Q: The target is an AMP-activated protein kinase glycogen-binding domain-containing protein from Chloroflexota.

Target sequence: MISGTITESDETDEDWKSQTYVVEVREGFQYFFDLTALDGDVVGVWSPDLGDYIIEVSPSVTTRSVPYVFSEGGKQELFIQSPAPHVPSPFTFKIWSPR

Starting nanobody, numbered sequentially: QVQLVETGGGLVQAGGSLRLSCVASGGTSSIYNIGWFRQAPGKERDFVAGIIFRLDFTYYQDSVKGRFTISRDNAKNTVYLQMNSLKPEDTAVYYCKANLLSTPNSGDSSKVWGRGTLVTVSS

A model of the two together, with the target as the first chain:
């Protein structure tokens, strides 16, 4: 489990703040992504493997868990992001597999 | 590909109102969010307001909260910025920007900017 906060000092696009994480995954394994926005902000986890957000939370749904299977094994970059005006954006994040 | 065109800029007296439009064309289903930015002479481009389409979620810079409203008309592929209680400090070129689903972090090819529309607020 990772607890973190997206802040003004994080990697910046013009309107997004982002932190990059690297995880080691096995191809074909089903993982679960658990994400909670502790202040009810928008937080999302974007993956190059999908070309989209694997999971995102917002004030209307502040915690979620979603299954995901990676198309390739090995090191995968994950981008945890929040809109810039909403930082600091505290979150908890967990990626896990039942086995 | 996706193109954005801003309209609605002009000259207005302090306390007045304007509505800006950001009209999107080409591949618009790939747009994740649209944001409004502004750049005053000699200053850096600043974020103003944004809307995330999939979440129907709007967000604002503190200095414009309560005065500006961002909204969307899906049928017209248009995002509006309603600007009320305008101040001389709001004078700037206003740009709209789209981030495409391919990522906010995938580099410049995932971002689309409009050409800008000038807003001048006289005292």
């Amino acid at each position: 489990m990772i607890s973190g906060t997206i802040t003004e000092s994080d990697e910046t696009d013009e309107d997004w703040k982002s932190q990059t994480y690297v995880v080691e995954v096995r191809e074909g394994f089903q993982y679960f992504f658990d994400l909670t926005a502790l202040d009810g902000d928008v937080v999302g986890v974007w993956s190059p493997d999908l070309g989209d957000y694997i999971i995102e939370v917002s004030p209307s749904v502040t915690t979620r868990s979603v299954p995901y299977v990676f198309s390739e094994g090995g090191k995968q970059e994950l981008f945890i992001q929040s809109p810039a005006p909403h930082v600091p954006s505290p979150f908890t994040f967990k990626i896990w597999s039942p086995r | 590909q996706v193109q954005l065109v801003e309209t609605g800029g002009g000259l207005v007296q302090a306390g007045g109102s304007l509505r800006l439009s950001c009209v999107a064309s080409g591949g618009t289903s790939s747009i994740y969010n649209i944001g409004w930015f502004r750049q005053a002479p000699g200053k850096e481009r600043d974020f103003v307001a944004g809307i995330i389409f999939r979440l129907d979620f709007t967000y604002y810079q503190d200095s414009v909260k309560g005065r500006f409203t961002i909204s969307r008309d899906n049928a017209k592929n248009t995002v509006y910025l309603q600007m009320n209680s305008l101040k001389p400090e709001d004078t700037a070129v206003y740009y709209c920007k789209a981030n495409l689903l391919s990522t906010p972090n995938s580099g410049d090819s995932s971002k689309v900017w409009g050409r800008g529309t000038l807003v001048t607020v006289s005292s």

A: All structures and outcomes here are computed predictions, and none has been confirmed by experiment.

Q: What happens with Ile52→Val + Leu55→His + Lys97→Asn + Ser106→Met in the binder?

A: Predicted affinity falls sharply, so the starting design remains the current lead. In its CDR2, Ile52 rests on target Trp16, and Leu55 on target Val42 and Glu56. In CDR3, Lys97 forms salt bridges with target Asp13, Glu14 and Asp15, while Ser106 has no lasting contact. Removing a positive charge beside that acidic stretch may be costly, but the variant cannot be placed reliably and no change is isolated.

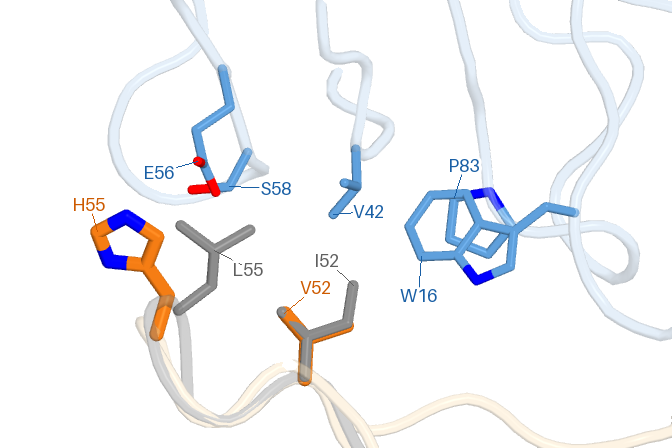
Leu55→His and Ile52→Val are overlaid on the earlier pose, with old side chains gray, new ones orange, and target Trp16, Val42, Glu56, Ser58 and Pro83 blue. Each close-up shows one of several predicted models, with close polar atoms joined by dashes; the text goes by what most predictions agree on, which may be fewer bonds.

Q: What about Tyr32→Phe + Ile52→Leu?

A: This pair is predicted to destabilize the complex greatly, leaving no dependable pose. Binder Tyr32, in CDR1, lies against target Trp16 and Tyr53 and hydrogen-bonds to target Glu56. Phenylalanine lacks its hydroxyl, while leucine branches differently from the isoleucine beside target Trp16. Either difference could matter.

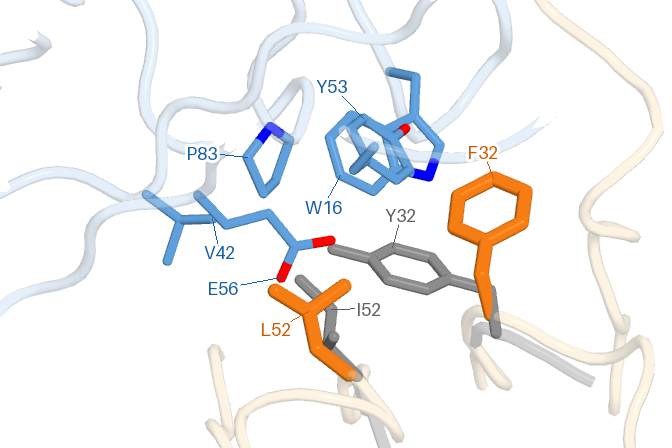
Tyr32→Phe and Ile52→Leu appear with target Trp16, Val42, Tyr53, Glu56 and Pro83.

Q: And Tyr32→Trp + Leu55→Lys?

A: The predicted effect is strongly negative, and the binder's placement becomes uncertain. Tryptophan may crowd target Trp16 and Tyr53, or lysine's charge may sit poorly against nonpolar target Val42.

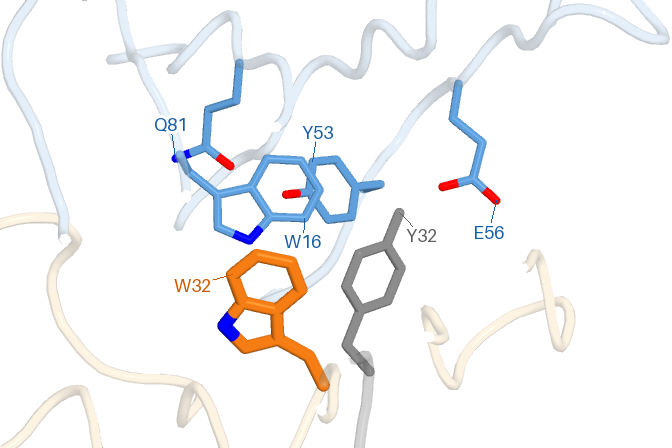
Tyr32→Trp is shown with target Trp16, Tyr53, Glu56 and Gln81.

Q: How does Ser102→Thr + Asp108→Gly fare, in CDR3?

A: Predicted affinity rises, and this becomes the current lead. Binder Ser102 grazes target Trp46, and threonine also brushes target Gly51. Binder position 108 has no stable contact either way. Nearby, binder Pro104 now meets target Phe79, while binder Asn105 meets target Trp16 and hydrogen-bonds to target Tyr53. The loop may settle better, or shedding a negative charge may suit this acidic target.

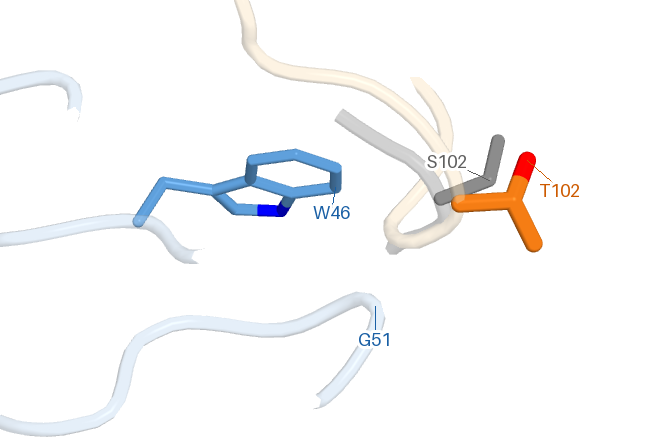
Ser102→Thr is shown beside target Trp46 and Gly51.

Q: What does Asn33→Arg do in CDR1?

A: It is predicted to improve binding and is carried forward. Arginine keeps asparagine's packing against target Trp16 and adds salt bridges to target Asp13 and Asp15. Its long stem and charged tip plausibly suit an aromatic ring bordered by acids. Binder Tyr59 also gains a hydrogen bond to target Asp15, although binder Lys97 and Lys111 lose their bridges to target Glu14.

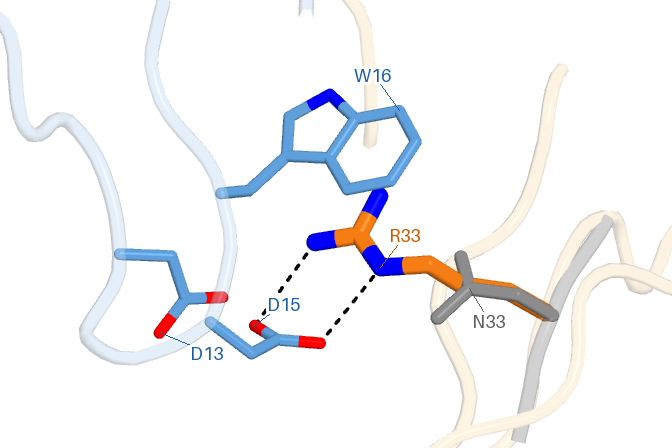
Asn33→Arg appears with target Asp13, Asp15 and Trp16.

Q: What about Ser109→Pro?

A: Predicted affinity is essentially unchanged, and the current lead stays. Neither residue at this CDR3 position holds a contact with the target, which fits the neutral result.

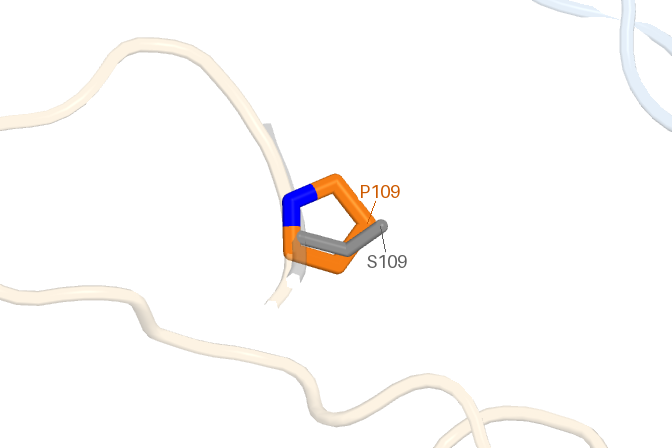
Ser109→Pro is shown with no target residue near enough to draw.

Q: How about Tyr32→His + Arg54→Lys + Leu101→Asn + Gly108→Ala?

A: The combination is computed to be unfavorable. Binder Arg54, in CDR2, bridges target Asp52 and Glu56, whereas the shorter lysine only skims Glu56. Histidine keeps most of tyrosine's contacts, losing the packing on target Glu56. At binder position 101, asparagine stays against target Asp52 but trades target Tyr53 for a backbone hydrogen bond to target Trp46. Alanine loses glycine's faint touch on that tryptophan. The missing salt bridges are a plausible cause, though not an isolated one.

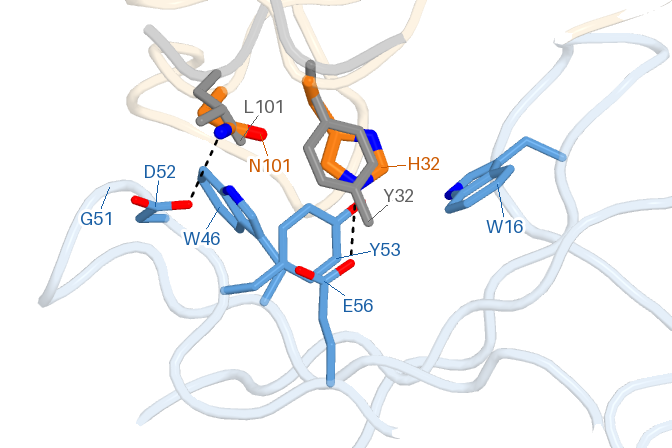
Tyr32→His and Leu101→Asn appear with target Trp16, Trp46, Gly51, Asp52, Tyr53 and Glu56.

Q: What follows from Arg33→Pro + Ile52→Phe + Tyr59→Met + Thr103→Lys?

A: This step is predicted to impair binding severely, and no trustworthy pose emerges. Proline cannot make arginine's salt bridges, and phenylalanine adds bulk beside target Trp16. Methionine replaces a CDR2 tyrosine that engages target Asp15, Pro83 and Pro85, while binder Thr103 has only a light touch on target Trp46 to lose. Several disruptions may add up.

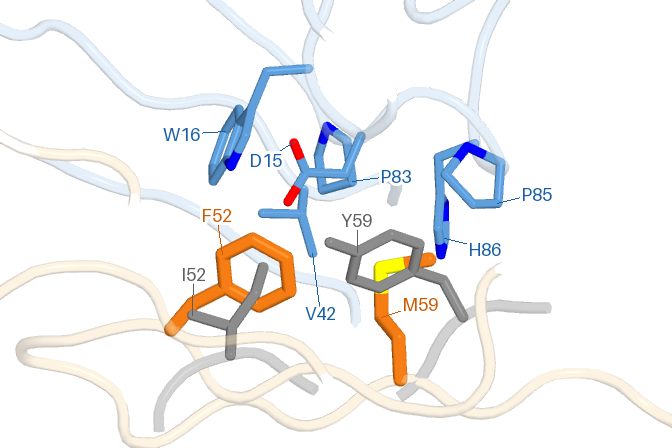
Tyr59→Met and Ile52→Phe are shown with target Asp15, Trp16, Val42, Pro83, Pro85 and His86.

Q: And Leu55→Lys + Gly107→Thr?

A: Predicted affinity falls steeply, with no reliable placement. Lysine again replaces the leucine against target Val42 and Glu56, hinting that nonpolar packing matters there despite the nearby acid. However, binder Gly107 skims target Phe79 and Gln81, and a branched threonine could also distort CDR3.

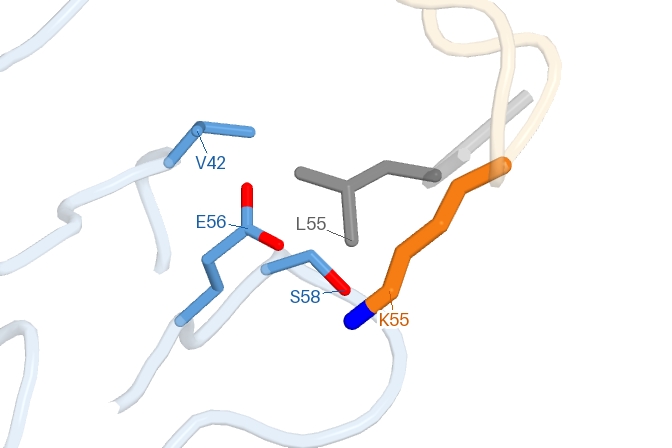
Leu55→Lys is overlaid on the earlier pose with target Val42, Glu56 and Ser58.

Q: What does Tyr32→Phe do alone?

A: The predicted effect is neutral, so the change is not kept. The ring leaves target Trp16 and Glu56, stays on target Tyr53 and picks up target Trp46. Binder Arg33 exchanges its salt bridges for a hydrogen bond to target Tyr53, and binder Lys97 regains target Glu14. The hydroxyl thus seems dispensable. That casts suspicion on Ile52→Leu in the second step, although the surrounding sequence differs.

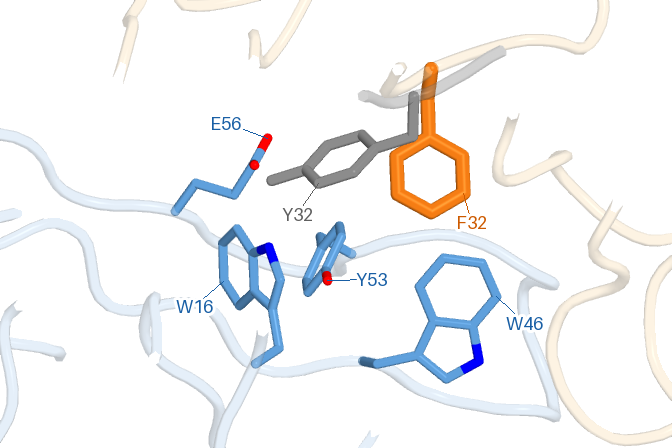
Tyr32→Phe appears with target Trp16, Trp46, Tyr53 and Glu56.

Q: How does Tyr32→Asn + Ile52→Leu + Phe57→Trp + Leu101→Glu fare?

A: It is computed to be highly unfavorable, and the pose shifts. Binder Asn32 and Glu101 keep no steady contacts, the glutamate perhaps repelled by target Asp52. Binder Leu52 reaches target Tyr53 as well as Trp16. In CDR2, Phe57 covers target Val42, Pro59 and His86, whereas tryptophan spreads over target Trp16, Val42, Val43, Gly44, Glu56 and Pro83. A broader footprint for one side chain need not mean a better interface.

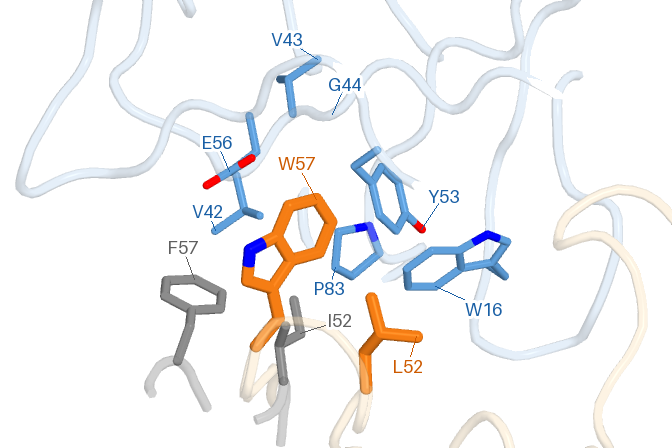
Phe57→Trp and Ile52→Leu are shown with target Trp16, Val42, Val43, Gly44, Tyr53, Glu56 and Pro83.

Q: What about Arg33→Gly?

A: Predicted affinity falls. Glycine loses both the salt bridges to target Asp13 and Asp15 and the packing on target Trp16. Binder Asn99 gains a hydrogen bond to target Asp15, but this apparently cannot replace a side chain offering packing and polar contacts together.

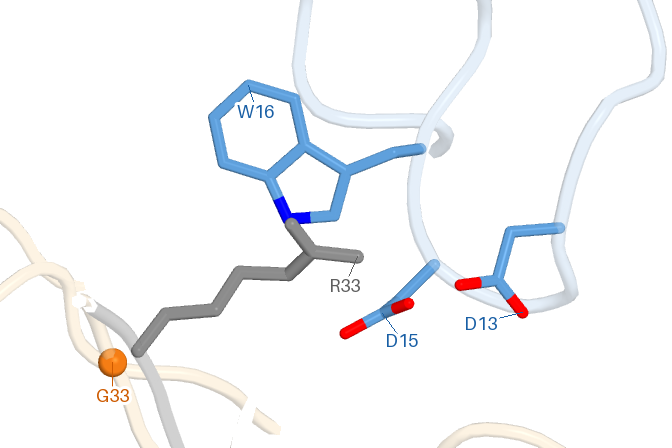
Arg33→Gly appears with target Asp13, Asp15 and Trp16.

Q: And Tyr32→Pro + Leu55→Ser?

A: The pair is predicted to destabilize the complex markedly, leaving the pose unresolved. Proline removes the ring against target Trp16 and Tyr53 and may bend CDR1, while serine offers little nonpolar surface to target Val42. Their shares cannot be separated.

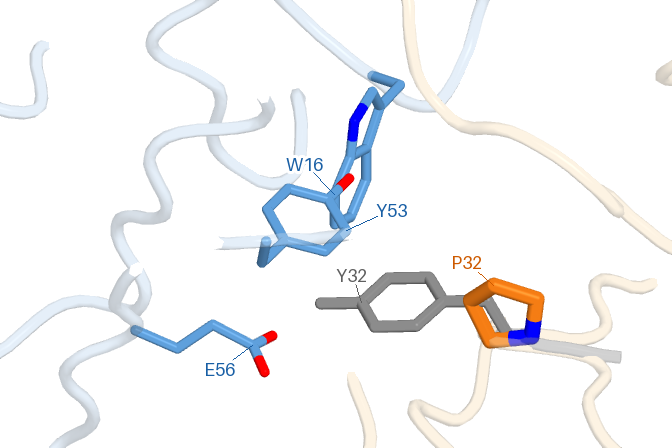
Tyr32→Pro is overlaid on the earlier pose with target Trp16, Tyr53 and Glu56.

Q: What happens with Tyr59→Leu?

A: The predicted effect is negative and large. Leucine still meets target Pro83 and Pro85 but loses tyrosine's hydrogen bond and packing with target Asp15. Binder Arg33 also loses its bridge to target Asp13. Nonpolar contact alone appears insufficient here, probably because tyrosine's ring and hydroxyl serve the prolines and the acid at once.

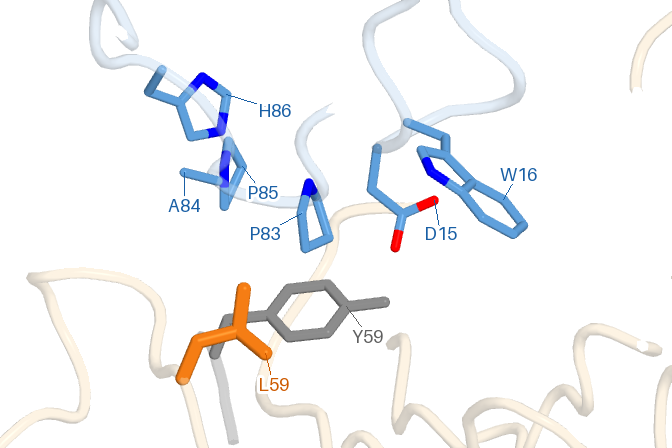
Tyr59→Leu is shown with target Asp15, Trp16, Pro83, Ala84, Pro85 and His86.

Q: How about Tyr32→Phe + Leu101→Pro + Pro104→Gly + Ser109→Pro?

A: This set is predicted to stabilize the complex and becomes the current lead. Binder Phe32 again sits on target Trp46 and Tyr53, and binder Arg33 swaps its salt bridges for a hydrogen bond to that tyrosine. In CDR3, Pro101 keeps target Asp52 but releases target Tyr53. Two positions without steady contacts gain some: Gly104 brushes target Pro48, and Pro109 leans on target Trp46. Tyr32→Phe and Ser109→Pro are each neutral alone, so the gain may come from the other changes or the combination, perhaps through prolines reshaping the loop.

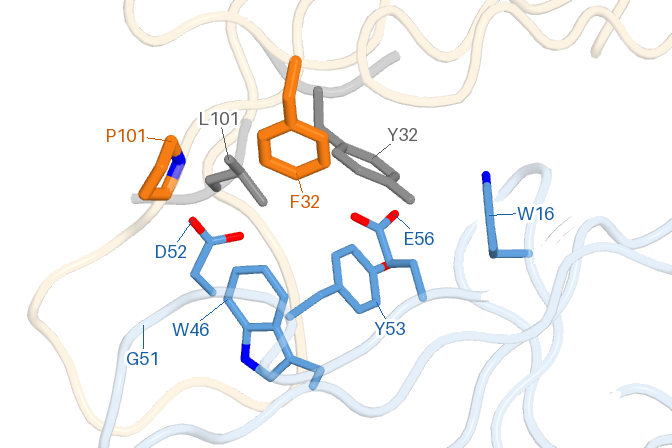
Tyr32→Phe and Leu101→Pro appear with target Trp16, Trp46, Gly51, Asp52, Tyr53 and Glu56.

Q: What does Arg33→Leu + Pro109→Ile do?

A: It is predicted to impair binding greatly, and the variant has no credible pose. Leucine cannot supply arginine's side-chain hydrogen bonding to target Tyr53, and isoleucine gives up the rigid ring against target Trp46. Either loss could be responsible.

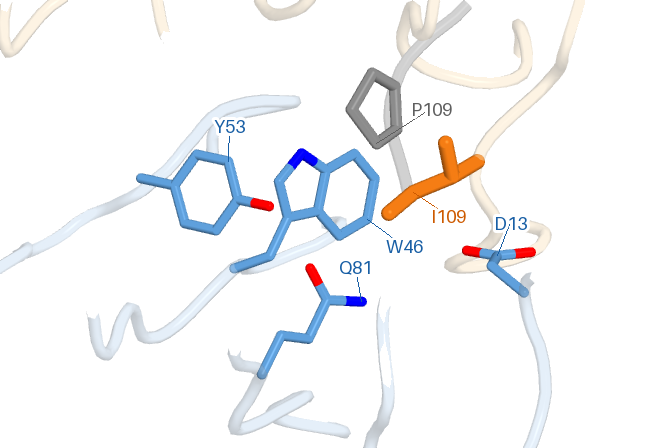
Pro109→Ile is shown with target Asp13, Trp46, Tyr53 and Gln81.

Q: And Phe57→Ile + Gly108→Ser?

A: Predicted affinity falls, so the current lead stands. Isoleucine keeps target Val42 but exchanges target Pro59 and His86 for Glu56 and Ser58. Binder position 108 moves its faint contact from target Trp46 and Gln81 to Phe79. Binder Arg54 also loses target Asp52, and binder Leu55 loses target Val42 and Ser58. The phenyl ring may help seat CDR2, though serine could contribute to the loss.

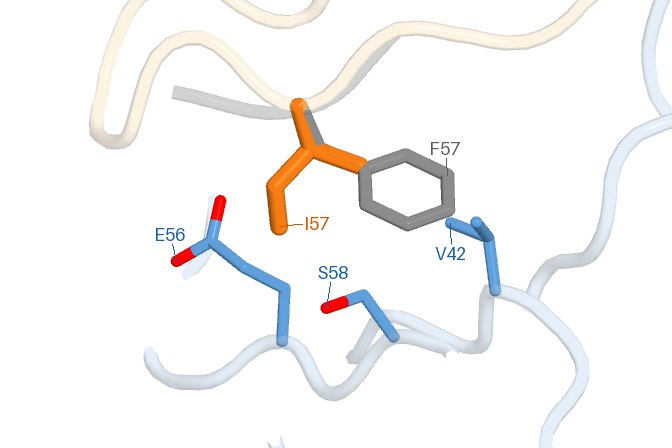
Phe57→Ile appears with target Val42, Glu56 and Ser58, with the old binder overlaid on the new pose.

Q: Which design is best overall?

A: It carries Tyr32→Phe + Asn33→Arg + Leu101→Pro + Ser102→Thr + Pro104→Gly + Asp108→Gly + Ser109→Pro. Its predicted affinity rises far above the starting design's, and its interface is modelled with confidence.

Final sequence: QVQLVETGGGLVQAGGSLRLSCVASGGTSSIFRIGWFRQAPGKERDFVAGIIFRLDFTYYQDSVKGRFTISRDNAKNTVYLQMNSLKPEDTAVYYCKANLPTTGNSGGPSKVWGRGTLVTVSS

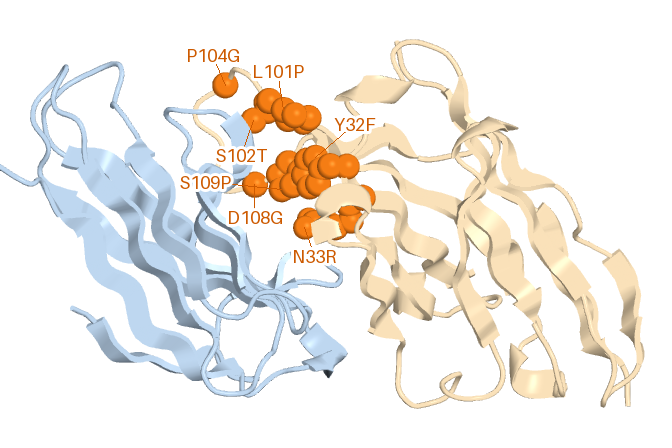
The whole final complex shows the target in pale blue, the binder in pale orange, and side chains that differ from the start as orange spheres.

Q: What does this target want from a binder?

A: The clearest predicted preferences come from single changes. Binder position 59 favors tyrosine, linking target Asp15 and Trp16 with Pro83 and Pro85. Position 33 favors arginine, which covers target Trp16 while reaching a polar partner, and position 32 accepts tyrosine or phenylalanine.

Less directly, the predictions favor keeping binder Ile52, Leu55 and Phe57 as a nonpolar surface over target Trp16 and Val42, with binder Arg54 bridging target Asp52 and Glu56. Binder Lys97 and Lys111 meet the target's acidic stretch from Asp13 to Asp15, alongside framework Phe37, Phe47 and Trp113. The favored CDR3 is rich in proline and glycine, sets Thr102 and Pro109 against target Trp46, and makes backbone hydrogen bonds to target Trp46, Gly51 and Gln81.

The predictions argue against leucine at binder position 59 and glycine at 33. Every step altering binder Ile52, Arg54, Leu55 or Phe57 also fares worse, always in company with other changes, so even conservative swaps there deserve caution.